# Side-chain replacements in an antibody Fv against HPr

The target was the phosphocarrier protein HPr from Bacteroidota: MISKDYVIYSAAGIHARPATALIKLAKTYQSVISLKKGDKTVRLNSMLNILAMATQAGDTLTVLVEGPDETEAAAAIDTFFTEQLKNL

The starting Fv, with heavy (HC) and light (LC) chains each numbered sequentially, was: VH: EVQLVESGGGLVQPGGSLRLSCAASGFSISDYSIHWVRQAPGKGLEWVASINLIFGFTSYADSVKGRFTISADTSKNTAYLQMNSLRAEDTAVYYCARNIWPTSRWVNLNALAYWGQGTLVTVSS VL: DIQMTQSPSSLSASVGDRVTITCRASQSPSYNSVAWYQQKPGKAPKLLIYSASYLQSGVPSRFSGSRSGTDFTLTISSLQPEDFATYYCQQSGYYSILTFGQGTKVELK

Predicted starting complex, target first:
């Protein structure tokens, strides 16, 4: 299992559009991907659970990845949080 | 303060069974992985089993597959190792351990940051 | 599975010596997924280094870790009396499968 913390700078946080993009990203990999904020952990397979995290600007999200292609998944997740999220 | 306390070790005949417990405090086991590592007298460390409560996965060393079962009870904040069909080669101190916390960079979380003091299992006629 | 070949199996050293212990991985571990532990007789192992080179909280700065290809090194820059112990490297893969090196005993010369 590999993991990284991300500070969220987007003023809108993780709304339906970024959540949809994360679910699409997760479906392309064999690895299981989860988001953790505080005591809440959700898999990247449920729009309702991702939105229920109520992620805001300034929050720290922990991304957890487990599987045989976790290296490739981690690279895609880095691109999402550092480059793509700001356009969504 | 993070603590892990193993219990349930003892003397058992070959073919017998024991259940080890790993009582956790200072953290929720639901947020981590718990690992059993054993050390035979005068020998090195040998990984036995892991439970990842975040993803719900279990993994076993080939030497214990089919004989040992790792489990957890989150309401008691406790992990277990059920050991069946015990052999003399299973004689060891058994440690439970917890993984490290995430950082601002990608890391493998299976470095073992916290360890119990161990419980001795002796399998002898 | 990645095999970890640790060397030497034992060494003798004096207080103040620089000590180097090496583990070779049979395959390249991703994310520098190698940790180092210290163990004293009758005690549980203690994590020193994680991710090949990051010092665990509360561990003295005389301990360091490095990687060159598939070779991982633990260095003690100036050996102290409390550092006489057995040291283990550990690699981890996906699904929490762990592999330990066979250990290196550091003894007083």
């Amino acid at each position: 299992m590999i993991s990284k913390d991300y500070v969220i700078y987007s003023a809108a946080g993780i709304h339906a559009r970024p959540a949809t993009a994360l679910i699409k990203l997760a479906k392309t990999y064999q690895s299981v991907i989860s988001l953790k904020k505080g005591d809440k952990t959700v898999r990247l397979n449920s729009m309702l659970n991702i939105l229920a995290m109520a992620t805001q600007a300034g929050d720290t999200l922990t991304v957890l990845v487990e599987g045989p292609d976790e290296t490739e998944a981690a690279a895609a997740i880095d691109t999402f949080f550092t480059e793509q999220l700001k356009n969504l | 303060e993070v603590q892990l306390v193993e219990s349930g070790g003892g003397l058992v005949q070959p073919g017998g069974s024991l259940r080890l417990s790993c009582a956790a405090s200072g953290f929720s086991i639901s947020d981590y992985s718990i690992h059993w590592v054993r050390q035979a007298p005068g020998k090195g460390l040998e990984w036995v089993a892991s439970i990842n409560l975040i993803f719900g996965f279990t993994s076993y060393a080939d030497s214990v597959k089919g004989r040992f079962t790792i489990s957890a009870d989150t309401s008691k904040n406790t992990a277990y190792l059920q050991m069946n069909s015990l052999r003399a080669e299973d004689t060891a101190v058994y440690y439970c351990a917890r993984n490290i916390w995430p950082t601002s960079r990608w890391v493998n979380l299976n470095a073992l940051a916290y360890w119990g003091q161990g419980t001795l299992v002796t399998v002898s006629s | 599975d990645i095999q970890m070949t640790q060397s030497p199996s034992s060494l003798s050293a004096s207080v103040g010596d620089r000590v180097t212990i090496t583990c070779r991985a049979s395959q390249s571990p991703s994310y520098n997924s190698v940790a180092w532990y210290q163990q004293k007789p009758g005690k549980a192992p203690k994590l020193l280094i994680y991710s090949a080179s990051y010092l665990q909280s509360g561990v003295p700065s005389r301990f360091s870790g490095s990687r060159s290809g598939t070779d991982f090194t633990l260095t003690i820059s100036s050996l102290q009396p409390e550092d006489f112990a057995t040291y283990y490297c550990q690699q981890s893969g996906y699904y929490s499968i762990l592999t330990f090196g066979q250990g290196t005993k550091v003894e007083l010369k």

All structures and binding outcomes described here were predicted by computation rather than measured.

## HC serine 104 to threonine and HC asparagine 108 to aspartate

Two replacements were made in CDR-H3, HC serine 104 to threonine and HC asparagine 108 to aspartate, and predicted binding declined. HC Asn108 had rested against target Ile2, whereas aspartate only grazed Met1 and Ile2; a charge may be unwelcome beside these nonpolar residues. HC Thr104 remained peripheral, and HC Phe55 lost its packing on target Ser34. Neither replacement could be blamed individually, and the starting design remained the parent sequence, the best so far.

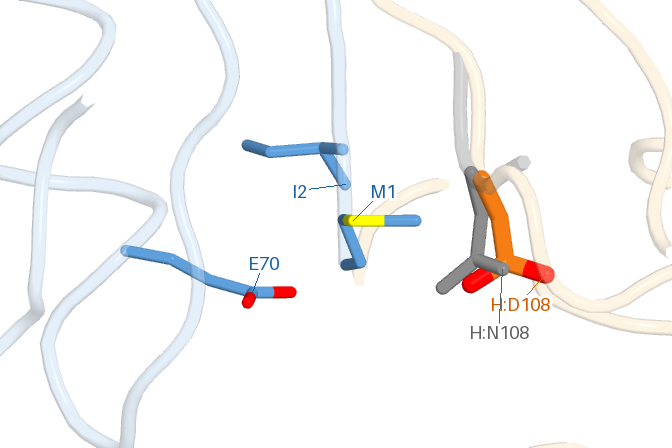
HC asparagine 108 to aspartate near target Met1, Ile2 and Glu70, with the old side chain gray, the new one orange and target residues blue. Here and below, any dashes link polar atoms that lie close in one sampled model; the description keeps to bonds found in a majority of the models.

## HC phenylalanine 55 to tyrosine and HC tryptophan 106 to tyrosine

When HC phenylalanine 55 to tyrosine and HC tryptophan 106 to tyrosine were introduced, the predicted complex was much weaker and had no reliable geometry. HC Phe55, in CDR-H2, had covered the target's sheet around Val32 and Leu64. HC Trp106, in CDR-H3, had lain between strand and helix, against target residues including Ile2, Val63, Val65, Ala74 and Ile77, with hydrogen bonds to Tyr6 and Asp78. A smaller ring might fill that space poorly, but the replacements were not separated. Both were discarded.

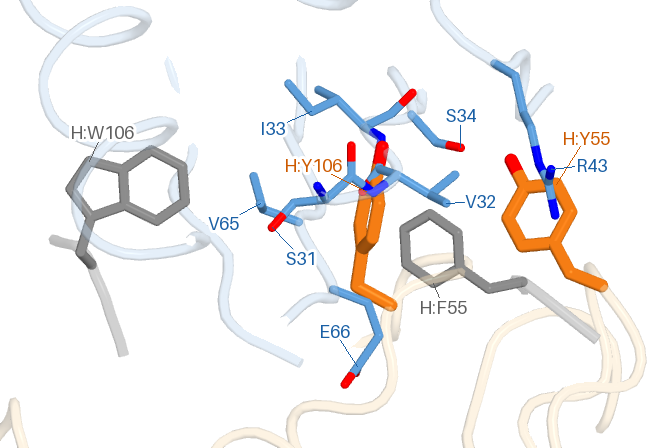
HC phenylalanine 55 to tyrosine and HC tryptophan 106 to tyrosine, overlaid on the parent pose, with target residues including Val32, Ser34 and Glu66.

## HC aspartate 31 to asparagine and HC asparagine 108 to alanine

A variant combining HC aspartate 31 to asparagine with HC asparagine 108 to alanine was predicted to be a weaker binder than the parent sequence. HC Asp31, in CDR-H1, had formed a salt bridge with target Lys36, despite the like charge of nearby target Asp39. Neutral asparagine cannot form that bridge, and alanine offers less surface to target Ile2. Either could have mattered, but the variant could not be placed with confidence and was dropped.

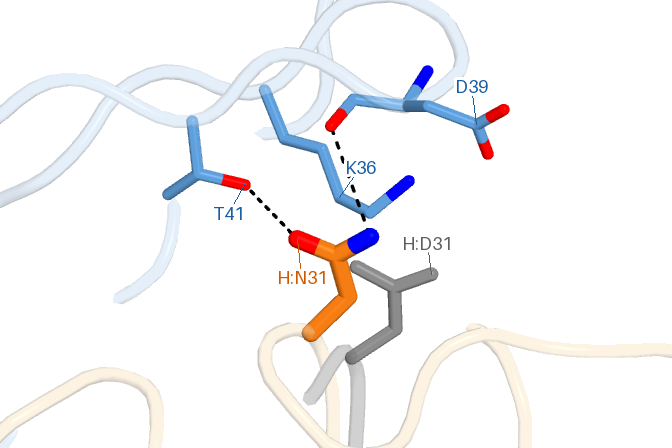
HC aspartate 31 to asparagine near target Lys36, Asp39 and Thr41.

## HC aspartate 31 to glycine and LC tyrosine 31 to valine

Together, HC aspartate 31 to glycine and LC tyrosine 31 to valine left the Fv a weaker predicted binder. Glycine exchanged the salt bridge to target Lys36 for a backbone hydrogen bond. In CDR-L1, tyrosine had packed against target Ile2 and Thr71 and hydrogen-bonded to the Thr71 backbone, whereas the shorter valine scarcely reached Thr71. LC Tyr95 also lost its packing on target Gly67. Any of these losses may have contributed, and neither replacement was kept.

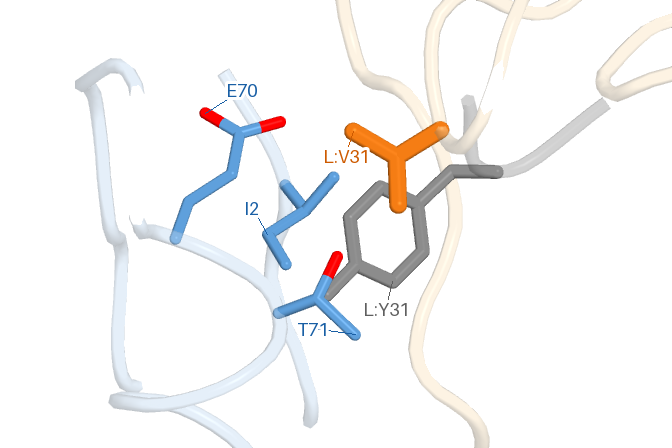
LC tyrosine 31 to valine near target Ile2, Glu70 and Thr71, with the parent overlaid on the variant's pose.

## HC serine 104 to proline

The HC serine 104 to proline variant appeared, in prediction, to bind more strongly than the parent sequence. Both side chains only brushed target Lys4 and Asp5, so contacts did not explain the gain. Proline restricts the backbone and may have steadied CDR-H3 in its bound shape. This variant became the parent sequence.

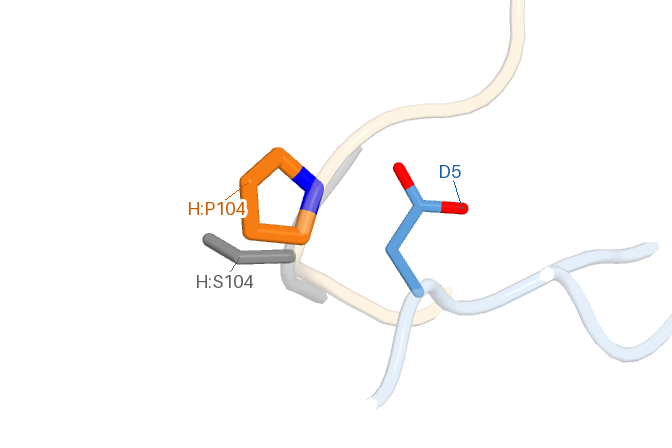
HC serine 104 to proline near target Asp5.

## HC asparagine 110 to glutamine

In the HC asparagine 110 to glutamine variant, the predicted association was far weaker than in the parent sequence. The asparagine had made only glancing contact with target Met1, and the variant yielded no dependable complex. So small a contact could not account for the loss; the extra methylene perhaps disturbed CDR-H3 itself. Asparagine was retained.

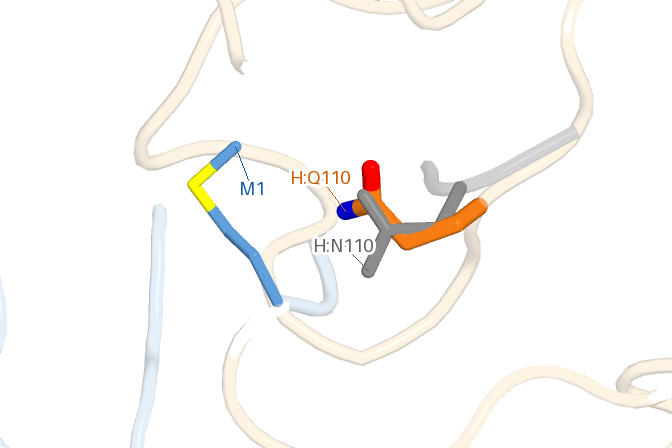
HC asparagine 110 to glutamine near target Met1, overlaid on the parent pose.

## HC threonine 103 to serine

The replacement of HC threonine 103 by serine brought a decline in predicted binding. Threonine had made a backbone-to-backbone hydrogen bond with Asp5 in the target's first strand. Serine merely skimmed Lys4 and Asp5, and HC Asn108 lost its packing on target Ile2. Beta-branched residues favor an extended backbone, which may explain why removing a methyl group cost a main-chain bond. Threonine stayed.

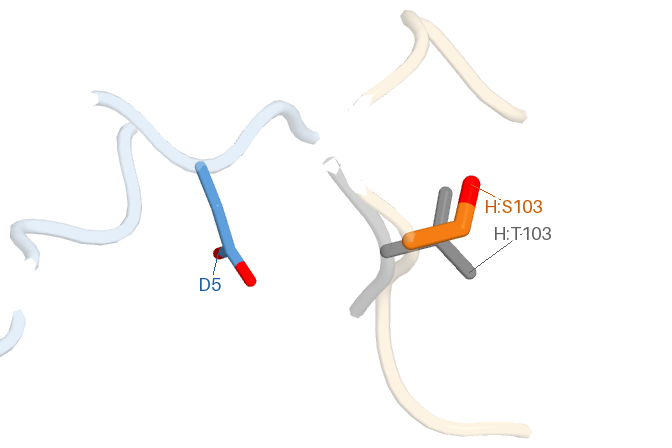
HC threonine 103 to serine near target Asp5.

## HC proline 102 to valine

With HC proline 102 to valine introduced, the modelled complex was much weaker. Proline had packed against target Thr62, while valine only grazed Ser3. HC Trp101 gained contact with target Leu64, but the bond from HC Thr103 to target Asp5 disappeared, as did the packing of HC Asn52 on Met1 and HC Asn108 on Ile2. These scattered changes suggested that proline set the loop's shape, and it was retained.

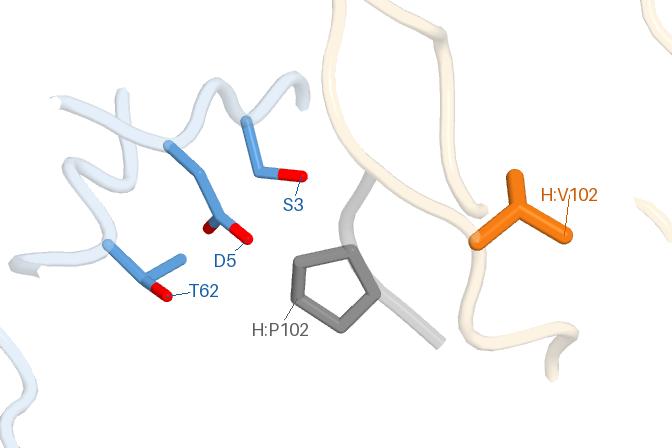
HC proline 102 to valine near target Ser3, Asp5 and Thr62.

## HC phenylalanine 57 to leucine

Built from the parent sequence, the HC phenylalanine 57 to leucine variant was by far the weaker predicted binder. The CDR-H2 phenylalanine had lain against target Glu66. No trustworthy arrangement emerged for leucine, which is also hydrophobic but may lack the reach and flat face of a ring. It was not kept.

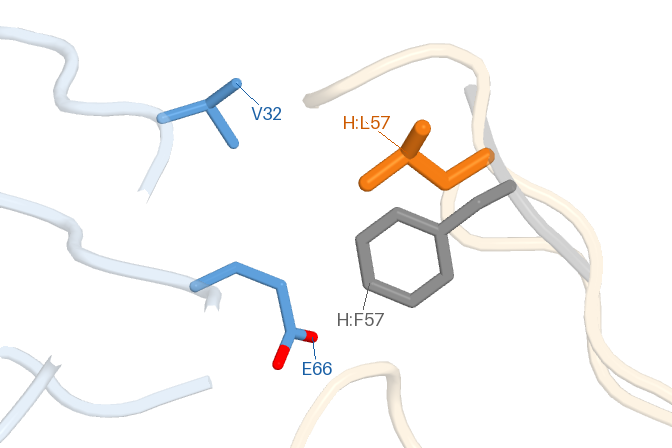
HC phenylalanine 57 to leucine near target Val32 and Glu66.

## HC leucine 109 to phenylalanine

HC leucine 109 to phenylalanine left the Fv a much weaker predicted binder. This CDR-H3 leucine had packed against target Met1 and Ser3 while hydrogen-bonding, backbone to backbone, with Met1. The variant's position on the target was uncertain, but a larger, rigid ring could have crowded that pairing. Leucine remained.

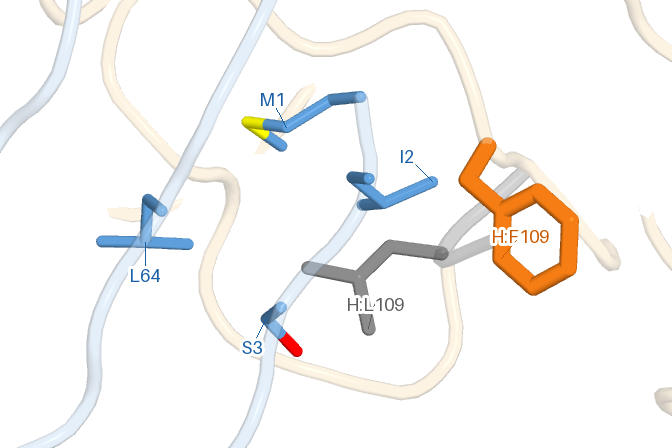
HC leucine 109 to phenylalanine near target Met1, Ile2, Ser3 and Leu64, overlaid on the parent pose.

## HC isoleucine 54 to tryptophan

The HC isoleucine 54 to tryptophan variant was computed to bind far less strongly than the parent sequence. In CDR-H2, isoleucine had packed against target Met1 and Leu64. Tryptophan instead lay against target Ser34, Thr41, Val42 and Arg43, with hydrogen bonds to Ser34 and Arg43. Meanwhile, HC Asn52 and HC Asn108 lost their packing on target Met1 and Ile2. The new contacts apparently did not repay this loosening at the target's N terminus, and isoleucine was kept.

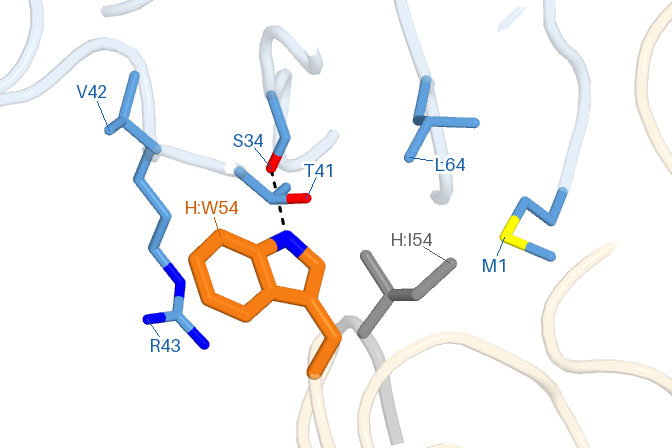
HC isoleucine 54 to tryptophan among target residues including Met1, Ser34, Arg43 and Leu64.

## LC tyrosine 94 to methionine

In the LC tyrosine 94 to methionine variant, predicted binding was far weaker than in the parent sequence, and no credible complex was obtained. The CDR-L3 tyrosine had covered the target loop at Gly67 and Pro68. Aromatic rings sit well against proline and exposed backbone, a fit that flexible methionine probably could not reproduce. Tyrosine was retained.

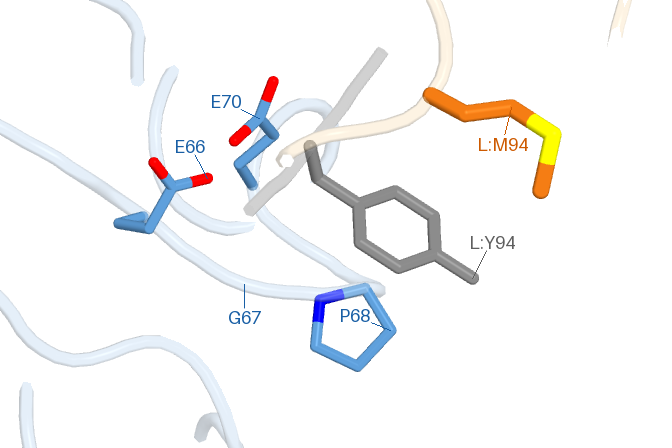
LC tyrosine 94 to methionine near target Glu66, Gly67, Pro68 and Glu70, overlaid on the parent pose.

## HC asparagine 52 to tryptophan

HC asparagine 52 was changed to tryptophan, and the outcome was a steep decline in predicted binding. This CDR-H2 asparagine had packed on target Met1, which HC Ile54, Phe55 and Leu109 also contacted. The variant's pose was unresolved, but there was plausibly no room for an indole in that cluster. The parent sequence stood.

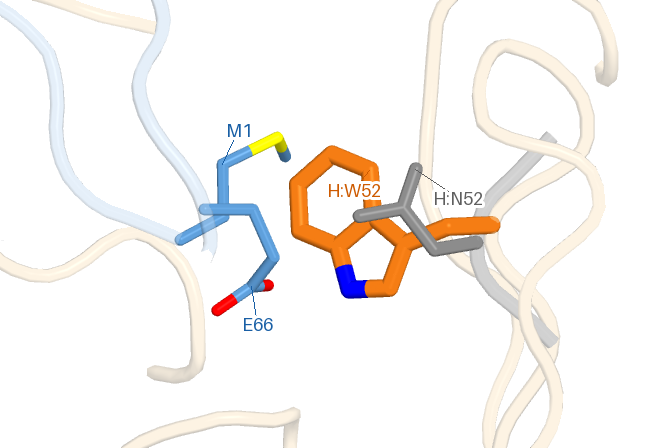
HC asparagine 52 to tryptophan near target Met1 and Glu66, overlaid on the parent pose.

## HC phenylalanine 57 to tyrosine

When HC phenylalanine 57 to tyrosine was introduced, the predicted complex was tighter. Tyrosine preserved the packing against target Glu66 and added a hydrogen bond to it. Taken with the leucine result, this suggested that the position needed a ring and profited from a donor for the carboxylate. The variant became the parent sequence.

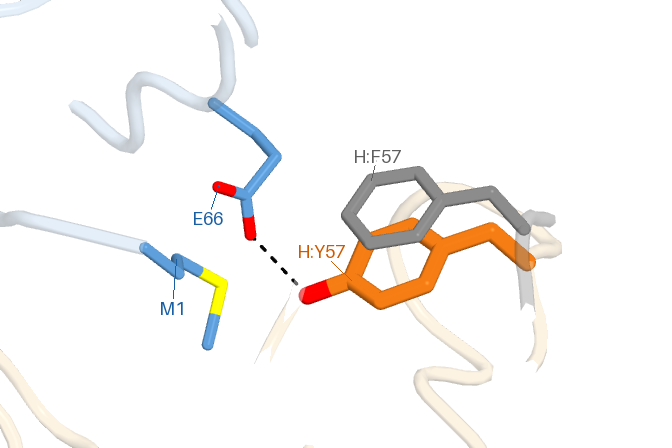
HC phenylalanine 57 to tyrosine near target Met1 and Glu66.

## HC phenylalanine 55 to tyrosine and HC valine 107 to isoleucine

The variant carrying HC phenylalanine 55 to tyrosine and HC valine 107 to isoleucine was predicted to be a stronger binder than the parent sequence. HC Tyr55 kept most of the ring's packing, losing target Val65, and added hydrogen bonds to the Ser34 side chain and the backbone of Val32, Ser34 and Leu64. In CDR-H3, HC Ile107 preserved valine's main-chain bond to target Ser3. The new bonds offered a plausible explanation, although neither replacement was tested alone. Both were carried forward.

Because HC Tyr55 was accommodated here, the earlier loss with paired tyrosines more likely arose from removing HC Trp106, though the parent sequences differed.

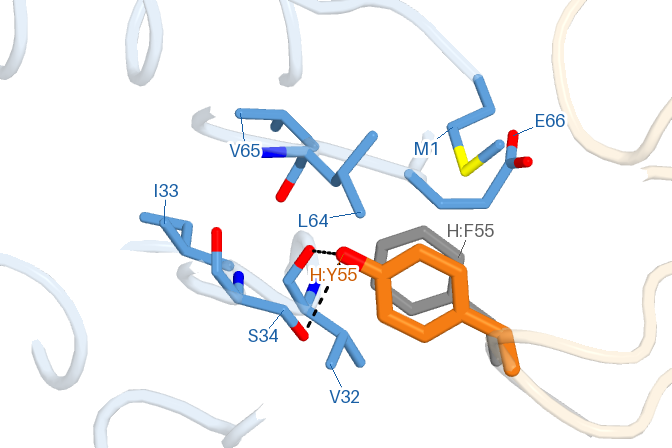
HC phenylalanine 55 to tyrosine among target residues including Val32, Ser34, Leu64 and Glu66.

## HC threonine 103 to tyrosine

HC threonine 103 to tyrosine left the Fv a far weaker predicted binder, with no well-defined complex in which to assess the backbone bond to target Asp5. Since both smaller serine and larger tyrosine fared worse, threonine's compact, branched shape seemed to suit this strand pairing. It was retained.

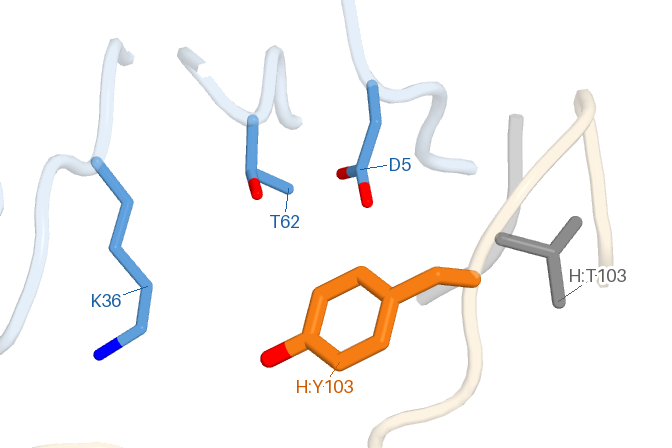
HC threonine 103 to tyrosine near target Asp5, Lys36 and Thr62.

## The final design and the preferences of HPr

The best design combined HC Tyr55, Tyr57, Pro104 and Ile107. Its interface was modelled with confidence, and its predicted binding was far stronger than that of the starting Fv.

The final sequence was: VH: EVQLVESGGGLVQPGGSLRLSCAASGFSISDYSIHWVRQAPGKGLEWVASINLIYGYTSYADSVKGRFTISADTSKNTAYLQMNSLRAEDTAVYYCARNIWPTPRWINLNALAYWGQGTLVTVSS VL: DIQMTQSPSSLSASVGDRVTITCRASQSPSYNSVAWYQQKPGKAPKLLIYSASYLQSGVPSRFSGSRSGTDFTLTISSLQPEDFATYYCQQSGYYSILTFGQGTKVELK

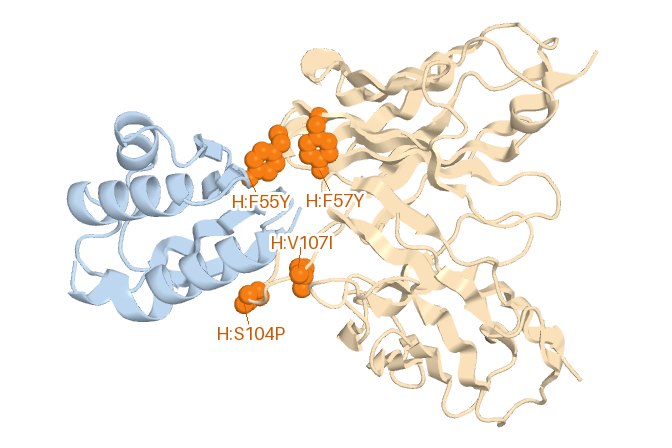
The final complex, with the target pale blue, the binder pale orange and side chains differing from the start as orange spheres.

The predictions favored a CDR-H3 paired with the target's N-terminal stretch, through backbone bonds from HC Thr103, Ile107 and Leu109 to Asp5, Ser3 and Met1. Prolines at HC 102 and 104 probably held this shape, while HC Trp106 supplied a large ring between the target's sheet and helix.

Elsewhere, the predictions favored tyrosines: at HC 55 and 57 for combined packing and hydrogen bonding around target Ser34 and Glu66, at LC 94 and 95 over the Gly67–Pro68 loop, and at LC 31 against Ile2 and Thr71. An acidic HC 31 complemented target Lys36. Support for HC 31, 55, 106 and 107 and LC 31 came from paired replacements, and LC 95 was never varied.

The predictions disfavored larger side chains around target Met1, at HC 52, 54, 109 and 110, as well as exchanging the rings at HC 57 and LC 94 for nonaromatic chains or disturbing HC Pro102 and Thr103. They favored keeping the existing fit and adding hydroxyl groups where a well-seated ring already lay beside a polar partner.